An antibody at this site on the OmpA-like domain of motility protein B, from Escherichia coli O157:H7, faced a mixed chemical problem: covering aliphatic side chains on helix and strand while accommodating the charges and backbone groups of adjoining loops. All structures were modelled, and every outcome came from comparing computed interface scores rather than from measurement.

Target sequence: LRIQIIDSQNRPMFRTGSADVEPYMRDILRAIAPVLNGIPNRISLSGHTDDFPYASGEKGYSNWELSADRANASRRELMVGGLDSGKVLRVVGMAATMRLSDRGPDDAVNRRISLLVLNKQ

Starting antibody Fv: VH: QVQLVQSGAEVKKPGSSVKVSCKASGYNFAISLISWVRQAPGQGLEYLGYIIPILNLINYNDKFKGRVTITADKSTSTAYMELSSLRSEDTAVYYCARPTKKDPGTSAGVWGQGTMVTVSS VL: DVVMTQSPLSLPVTLGQPASISCRSSQSLVDSNGNTLLYWFQQRPGQSPRRLIYKASNRDSGVPDRFSGSGSGTDFTLKISRVEAEDVGVYYCMQAVELPLTFGQGTKLEIK

Folding the sequences together gives this model.
Amino acid sequence: LRIQIIDSQNRPMFRTGSADVEPYMRDILRAIAPVLNGIPNRISLSGHTDDFPYASGEKGYSNWELSADRANASRRELMVGGLDSGKVLRVVGMAATMRLSDRGPDDAVNRRISLLVLNKQ
Amino acid sequence: QVQLVQSGAEVKKPGSSVKVSCKASGYNFAISLISWVRQAPGQGLEYLGYIIPILNLINYNDKFKGRVTITADKSTSTAYMELSSLRSEDTAVYYCARPTKKDPGTSAGVWGQGTMVTVSS
Amino acid sequence: DVVMTQSPLSLPVTLGQPASISCRSSQSLVDSNGNTLLYWFQQRPGQSPRRLIYKASNRDSGVPDRFSGSGSGTDFTLKISRVEAEDVGVYYCMQAVELPLTFGQGTKLEIK
């Protein structure tokens, strides 16, 4: 089961080019961490970008790196909220490959993380 | 005070659907799990599923997969359970339940008053 | 599915005497963090269930001290040290280690 964490006002989780979690989303991630501990499933965290190329002159840093960094930043916020260390099975950067189908490829809501709730075993 | 107030009793014909509501007050509905459990007359307790509203994270008991739909409306703090293709054996009291802060998982610490659903030909 | 088996299913008890209810699971209820995800509920006649014990041995707020939970792994016990008239009802154990959540069959406690 894949879940997109999008605010009810469709605010993006991240600014363009940034892996810093927005303050409102930081609050949400920290608040849901204990609830996630209380279900028996482990989770996979995936980070995503919009379709804008990463416009840095830096070599070797792309939307692949940015999306992985977003997933890790979100994992860290969940840990601050008390998420059990064994709850996260994997962290994945997806770049722009998994855009929300009802939105344009450049829509800011694509700057997000998704949760995959994994079956036990 | 935390309360879960359910909709009133219903009498339904076989083959129809029923939708039971569960209105929450006194806590942050969006980030807390709501589970659904039923009890046929003179029988034990049977799990139907749960939802975590802010994530729209839903689990169904596979025994009822395809017939049970669980939803939530965060703006009204109301969870819903709909059971379709009703049969006489679906006659039961349907409960919503939530965890407490001491155990935020699926442990059903606070229960609604129950909704009697009677399926009769 | 995890099968939860309660015994006895019917438990007549004299007022003031102890009562003991057993619950056995078909697999360990210990999660990867070492928590034992076993829960006890009381359902008085005509009422909704009420959680008594969470995580095998912890009493909920407002639950009298005469109730205690114990056990580990697959074998669990709910004890009432001195049964009172208000304790009449059906008692259920539940596991939360695996979905779907599953309950024992219930133990009906009656005053003889």
């Amino acid at each position: 089961l894949r879940i997109q964490i999008i605010d009810s006002q469709n605010r993006p989780m991240f600014r363009t080019g940034s892996a810093d979690v927005e303050p409102y989303m930081r609050d949400i991630l920290r608040a849901i961490a204990p609830v996630l501990n209380g279900i028996p499933n482990r989770i996979s965290l995936s980070g995503h970008t919009d379709d804008f190329p990463y416009a840095s002159g830096e070599k070797g840093y792309s939307n692949w790196e940015l999306s992985a960094d977003r997933a890790n930043a979100s994992r860290r916020e969940l840990m601050v909220g008390g998420l059990d260390s064994g709850k996260v099975l994997r962290v994945v950067g997806m770049a722009a490959t998994m855009r929300l189908s009802d939105r344009g490829p450049d829509d800011a809501v694509n700057r997000r993380i998704s949760l995959l709730v994994l079956n036990k075993q | 005070q935390v309360q879960l107030v359910q909709s009133g009793a219903e009498v339904k014909k076989p083959g129809s659907s029923v939708k039971v509501s569960c209105k929450a007050s006194g806590y942050n509905f969006a980030i807390s799990l709501i589970s659904w459990v039923r009890q046929a007359p003179g029988q034990g307790l049977e799990y139907l599923g749960y939802i975590i509203p802010i994530l729209n994270l839903i689990n169904y008991n596979d025994k009822f997969k395809g017939r049970v739909t669980i939803t939530a409306d965060k703006s009204t703090s109301t969870a819903y359970m709909e059971l379709s293709s009703l049969r006489s054996e679906d006659t039961a009291v349907y409960y919503c339940a939530r965890p407490t802060k001491k155990d935020p998982g699926t442990s059903a610490g606070v229960w609604g008053q129950g909704t009697m659903v009677t399926v009769s030909s | 599915d995890v099968v939860m088996t309660q015994s006895p299913l019917s438990l007549p008890v004299t007022l003031g005497q102890p009562a003991s209810i057993s619950c056995r699971s078909s697999q360990s209820l210990v999660d990867s963090n070492g928590n034992t995800l076993l829960y006890w509920f009381q359902q008085r006649p005509g009422q909704s269930p009420r959680r008594l014990i969470y995580k095998a041995s912890n009493r909920d707020s407002g639950v009298p001290d005469r109730f205690s939970g114990s056990g580990s792994g697959t074998d669990f016990t709910l004890k009432i040290s001195r049964v009172e008239a208000e304790d009449v009802g059906v008692y259920y154990c539940m596991q939360a280690v695996e979905l779907p959540l599953t309950f024992g069959q219930g133990t009906k406690l009656e005053i003889k």

Numbering runs sequentially along each chain. Each variant was built on, and compared with, the best design so far, called the reference.

## Variant 1

Light-chain p.Asn33Asp + p.Leu99His replaced a CDR-L1 asparagine hydrogen-bonded to target Asp84 and a CDR-L3 leucine resting on target Pro40. The variant ranked slightly better and became the reference. The aspartate hydrogen-bonded to target Ser85 and Gly86, perhaps offsetting repulsion from Asp84. The histidine met target Asn119 and formed a backbone-to-backbone bond with Pro40. Heavy-chain Tyr50 and Asn59 gained bonds to target Asn41 and Asn119, respectively.

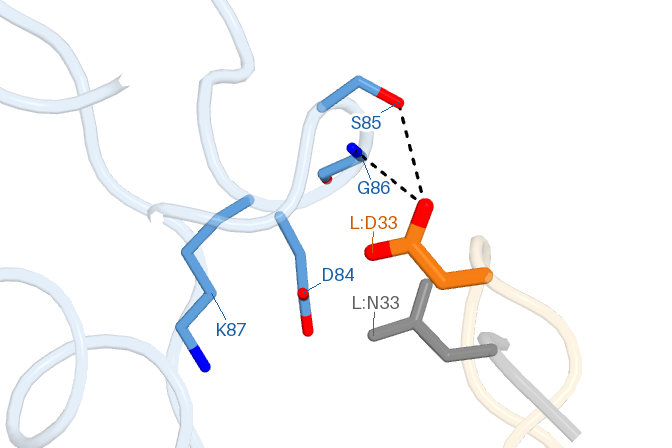
Light-chain p.Asn33Asp, old side chain gray and new orange, with target Asp84, Ser85, Gly86 and Lys87 in blue. The close-ups each come from a single predicted structure, whose polar contacts are dashed; only those that persist from model to model count as bonds in the text.

## Variant 2

Heavy-chain p.Asn56Asp altered a CDR-H2 residue that grazed target Ile3. It gave a poorer predicted binder. The aspartate found no steady partner, and heavy-chain Tyr50 and Asn59 lost their hydrogen bonds. Charge may have been unwelcome beside this hydrophobic strand.

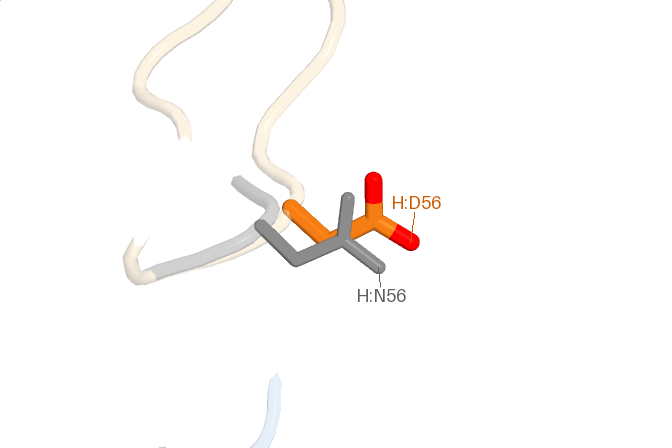
Heavy-chain p.Asn56Asp, with no target residue near enough to draw.

## Variant 3

In CDR-H3, heavy-chain p.Pro104Met + p.Thr106Leu replaced a proline against target Pro34 and a threonine contacting target Gly38, Ile39 and Pro40. The ranking was essentially unchanged, and the reference stayed. Both new residues kept those partners. The backbone-to-backbone bond to target Gly38 survived, possibly explaining the tolerance.

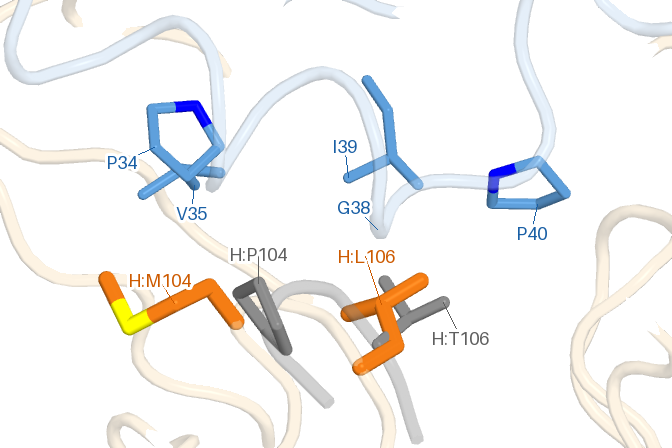
Heavy-chain p.Pro104Met + p.Thr106Leu with target Pro34, Gly38, Ile39 and Pro40.

## Variant 4

Heavy-chain p.Pro104Leu + p.Gly105Tyr changed the same proline and a glycine that skimmed target Val35, Gly38 and Ile39. The pair was inferior by the score. Leucine retained target Pro34 and tyrosine lay against Gly38, but heavy-chain Thr106 lost its packing on target Ile39 and Pro40, suggesting that added bulk disturbed the loop.

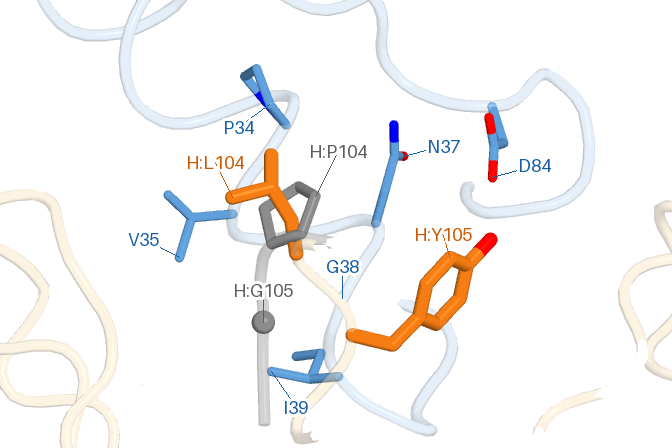
Heavy-chain p.Pro104Leu + p.Gly105Tyr with target Pro34, Val35, Gly38 and Ile39.

## Variant 5

Light-chain p.Val97Ile enlarged a CDR-L3 residue in marginal contact with target Pro40. It ranked level with the reference and was not retained. Isoleucine remained equally peripheral, so the extra carbon apparently added little.

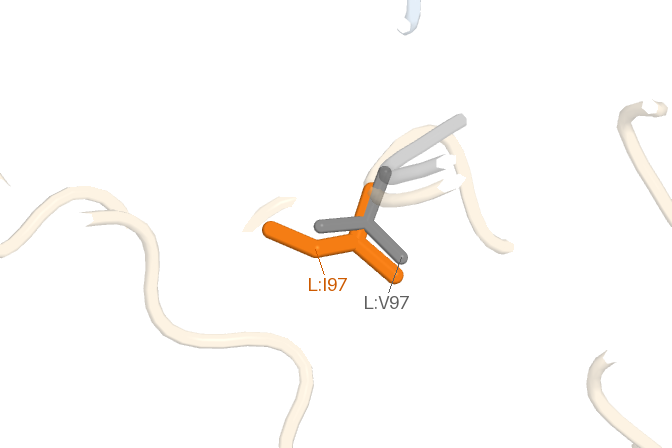
Light-chain p.Val97Ile, with no target residue within drawing range.

## Variant 6

Heavy-chain p.Pro104Leu + light-chain p.Val97Trp changed the proline on target Pro34 and the valine near target Pro40. This variant was expected to be a stronger binder and became the reference. Local contacts were much as before, but light-chain Glu98 gained a hydrogen bond to the backbone of target Gln121. The benefit may have been indirect, and neither substitution could be credited alone.

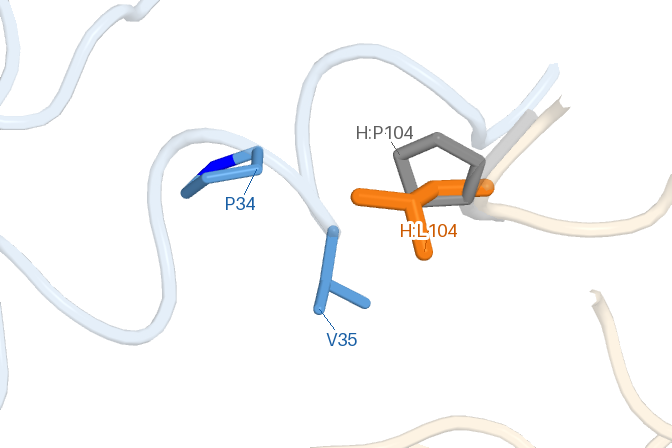
Heavy-chain p.Pro104Leu beside target Pro34 and Val35.

## Variant 7

Heavy-chain p.Leu104Pro + light-chain p.His99Asn restored proline against target Pro34 and removed a histidine that contacted target Asn119 and bonded through its backbone to Pro40 and Lys120. The combination ranked worse. Proline additionally reached target Val35, and asparagine bonded to target Asn41. Losing the histidine's backbone bonds, and the bond from heavy-chain Asn59 to target Asn119, plausibly outweighed these gains.

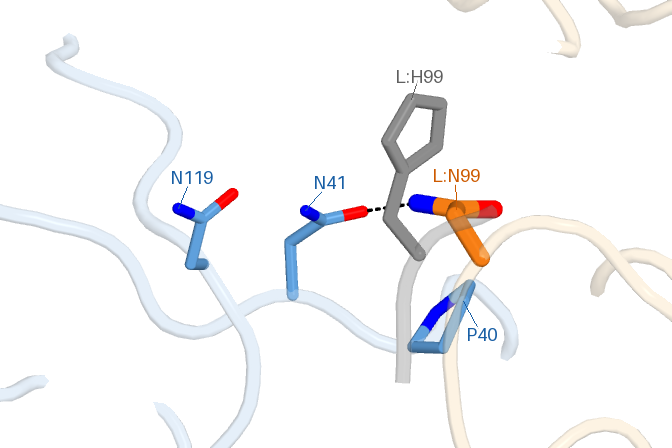
Light-chain p.His99Asn with target Pro40, Asn41 and Asn119.

## Variant 8

Light-chain p.Asp33Ser + p.Ala96Phe replaced the aspartate beside target Asp84 and an alanine that brushed target Pro40. A weaker binder was predicted. Serine bonded to the target Gly86 backbone, and phenylalanine covered target Gly38, Ile39 and Pro40. Heavy-chain Leu33, Tyr50 and Leu55 each lost a contact, however, so the ring may have displaced existing interactions.

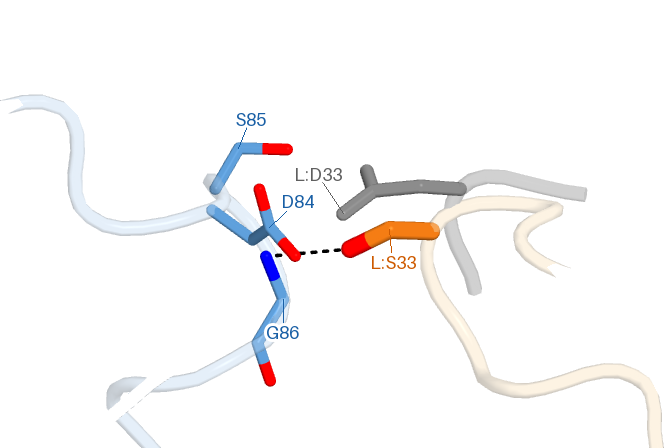
Light-chain p.Asp33Ser with target Asp84, Ser85 and Gly86.

## Variant 9

Heavy-chain p.Ser32Gly + light-chain p.His99Val removed a CDR-H1 serine that scarcely reached target Val35 and the histidine against target Asn119. The result was inferior by the score. Glycine stayed marginal, while valine only packed against target Pro40. The histidine's backbone bonds again disappeared, a likely contributor.

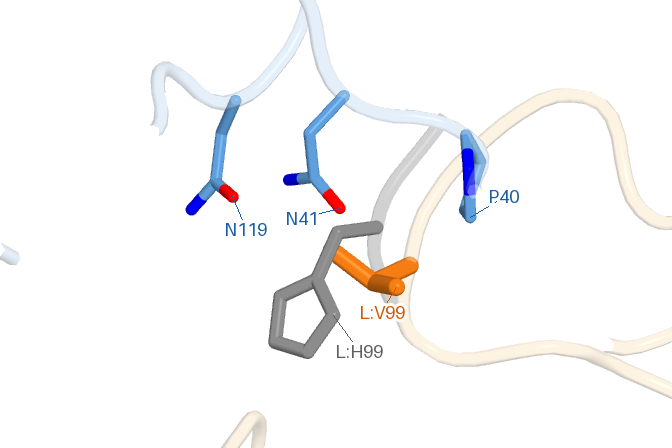
Light-chain p.His99Val with target Pro40, Asn41 and Asn119.

## Variant 10

Heavy-chain p.Ile52Tyr + p.Gly105His replaced a CDR-H2 isoleucine seated on target Val35 and the glycine skimming that helix. The variant ranked far worse. It could not be placed reliably on the target, so no contacts explained the loss, although crowding by two rings was conceivable.

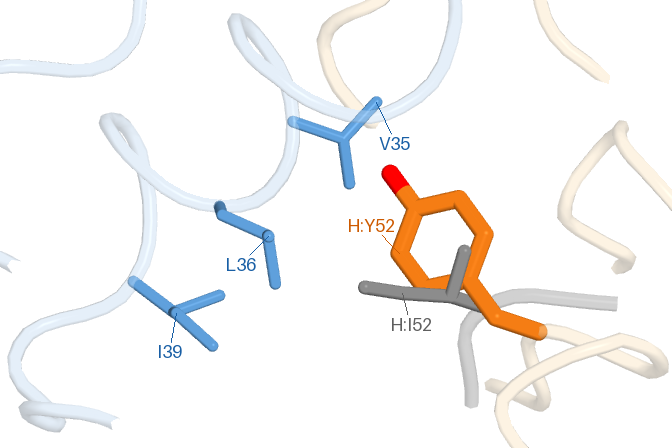
Heavy-chain p.Ile52Tyr with target Val35, Leu36 and Ile39.

## Variant 11

Heavy-chain p.Leu104Met + light-chain p.His99Leu exchanged the leucine on target Pro34 and the histidine spanning target Pro40, Asn119 and Lys120. This was a poorer predicted binder. Methionine touched target Pro34 and Val35, and the restored leucine only Pro40. The antibody shifted and heavy-chain Tyr50 lost its hydrogen bond, consistent with the histidine having helped set the orientation.

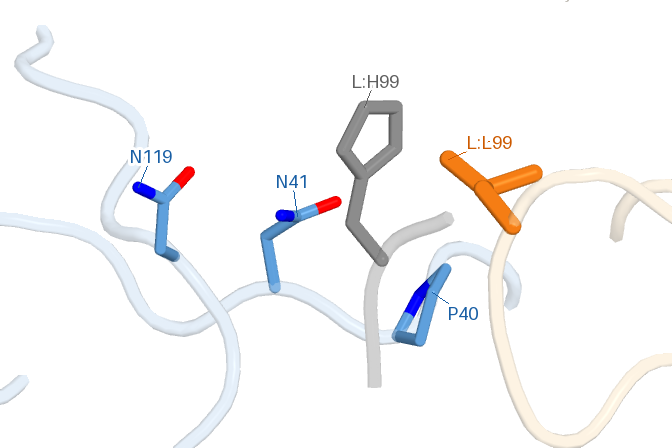
Light-chain p.His99Leu with target Pro40, Asn41 and Asn119.

## Variant 12

Light-chain p.Glu98His replaced a glutamate that formed a salt bridge with target Lys120 and bonded to the Gln121 backbone. The variant was expected to be a far weaker binder. No dependable binding geometry emerged, suggesting that the charge pair had been an important anchor, which a mostly neutral histidine could not supply.

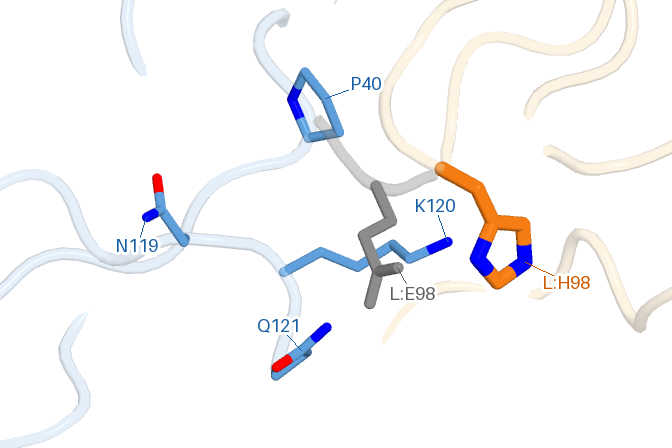
Light-chain p.Glu98His with target Pro40, Asn119, Lys120 and Gln121.

## Variant 13

Heavy-chain p.Lys101Arg + light-chain p.His99Val changed a CDR-H3 lysine lacking stable target contacts and the histidine bonded to target Pro40 and Lys120. It ranked worse. Arginine also went unpartnered. Valine touched target Pro40, Asn41 and Asn119, but packing apparently did not replace the backbone bonds.

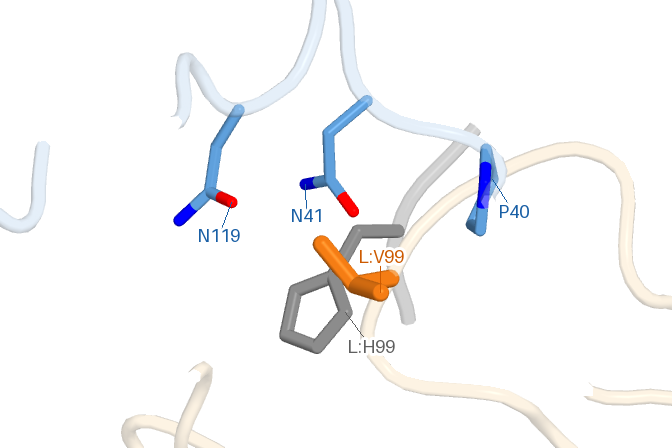
Light-chain p.His99Val beside target Pro40, Asn41 and Asn119.

## Variant 14

Heavy-chain p.Gly105Ser added a small side chain where glycine had grazed target Val35, Gly38 and Ile39. It was superior by the score and was retained. Serine made no persistent target contact, but heavy-chain Leu33 moved from target Val35 to Gly38 and Ile39, and light-chain Asp33 bonded to the target Gly86 backbone. The effect was probably indirect, perhaps through loop conformation.

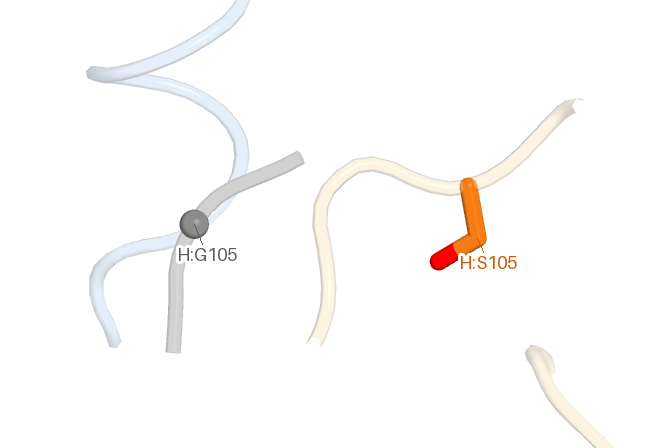
Heavy-chain p.Gly105Ser, with the previous binder overlaid on the new pose and no target residue near enough to draw.

## Final design and target preferences

Variant 14 was best overall and ranked far better than the start, with a moderately confident predicted interface. It carried heavy-chain p.Pro104Leu + p.Gly105Ser and light-chain p.Asn33Asp + p.Val97Trp + p.Leu99His.

Final sequence: VH: QVQLVQSGAEVKKPGSSVKVSCKASGYNFAISLISWVRQAPGQGLEYLGYIIPILNLINYNDKFKGRVTITADKSTSTAYMELSSLRSEDTAVYYCARPTKKDLSTSAGVWGQGTMVTVSS VL: DVVMTQSPLSLPVTLGQPASISCRSSQSLVDSDGNTLLYWFQQRPGQSPRRLIYKASNRDSGVPDRFSGSGSGTDFTLKISRVEAEDVGVYYCMQAWEHPLTFGQGTKLEIK

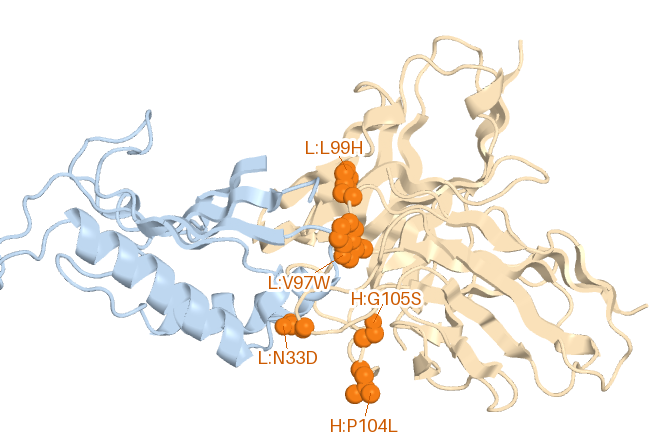
The final complex, target pale blue and binder pale orange, with side chains changed from the start as orange spheres.

The predictions favored hydrophobic heavy-chain packing beside a polar light-chain network. Heavy-chain Leu33, Ile52, Leu55 and Leu57 covered target Ile39, Val35, Ile32 and Ile3, respectively, while heavy-chain Tyr50, Asn59 and Thr106 hydrogen-bonded to target Asn41, Asn119 and Gly38.

The clearest preference was for light-chain glutamate at 98, opposite target Lys120. Histidine appeared preferable at light-chain 99, although every replacement accompanied another substitution. Light-chain Asp33 was accommodated near target Asp84 despite their shared charge. Serine was favored at heavy-chain 105, whereas heavy-chain Leu104 and light-chain Trp97 were supported only jointly.

The predictions argued against aspartate at heavy-chain 56, against sacrificing the CDR-L3 salt bridge and, on evidence from paired substitutions only, against aromatic bulk at heavy-chain 52 or 105 or light-chain 96.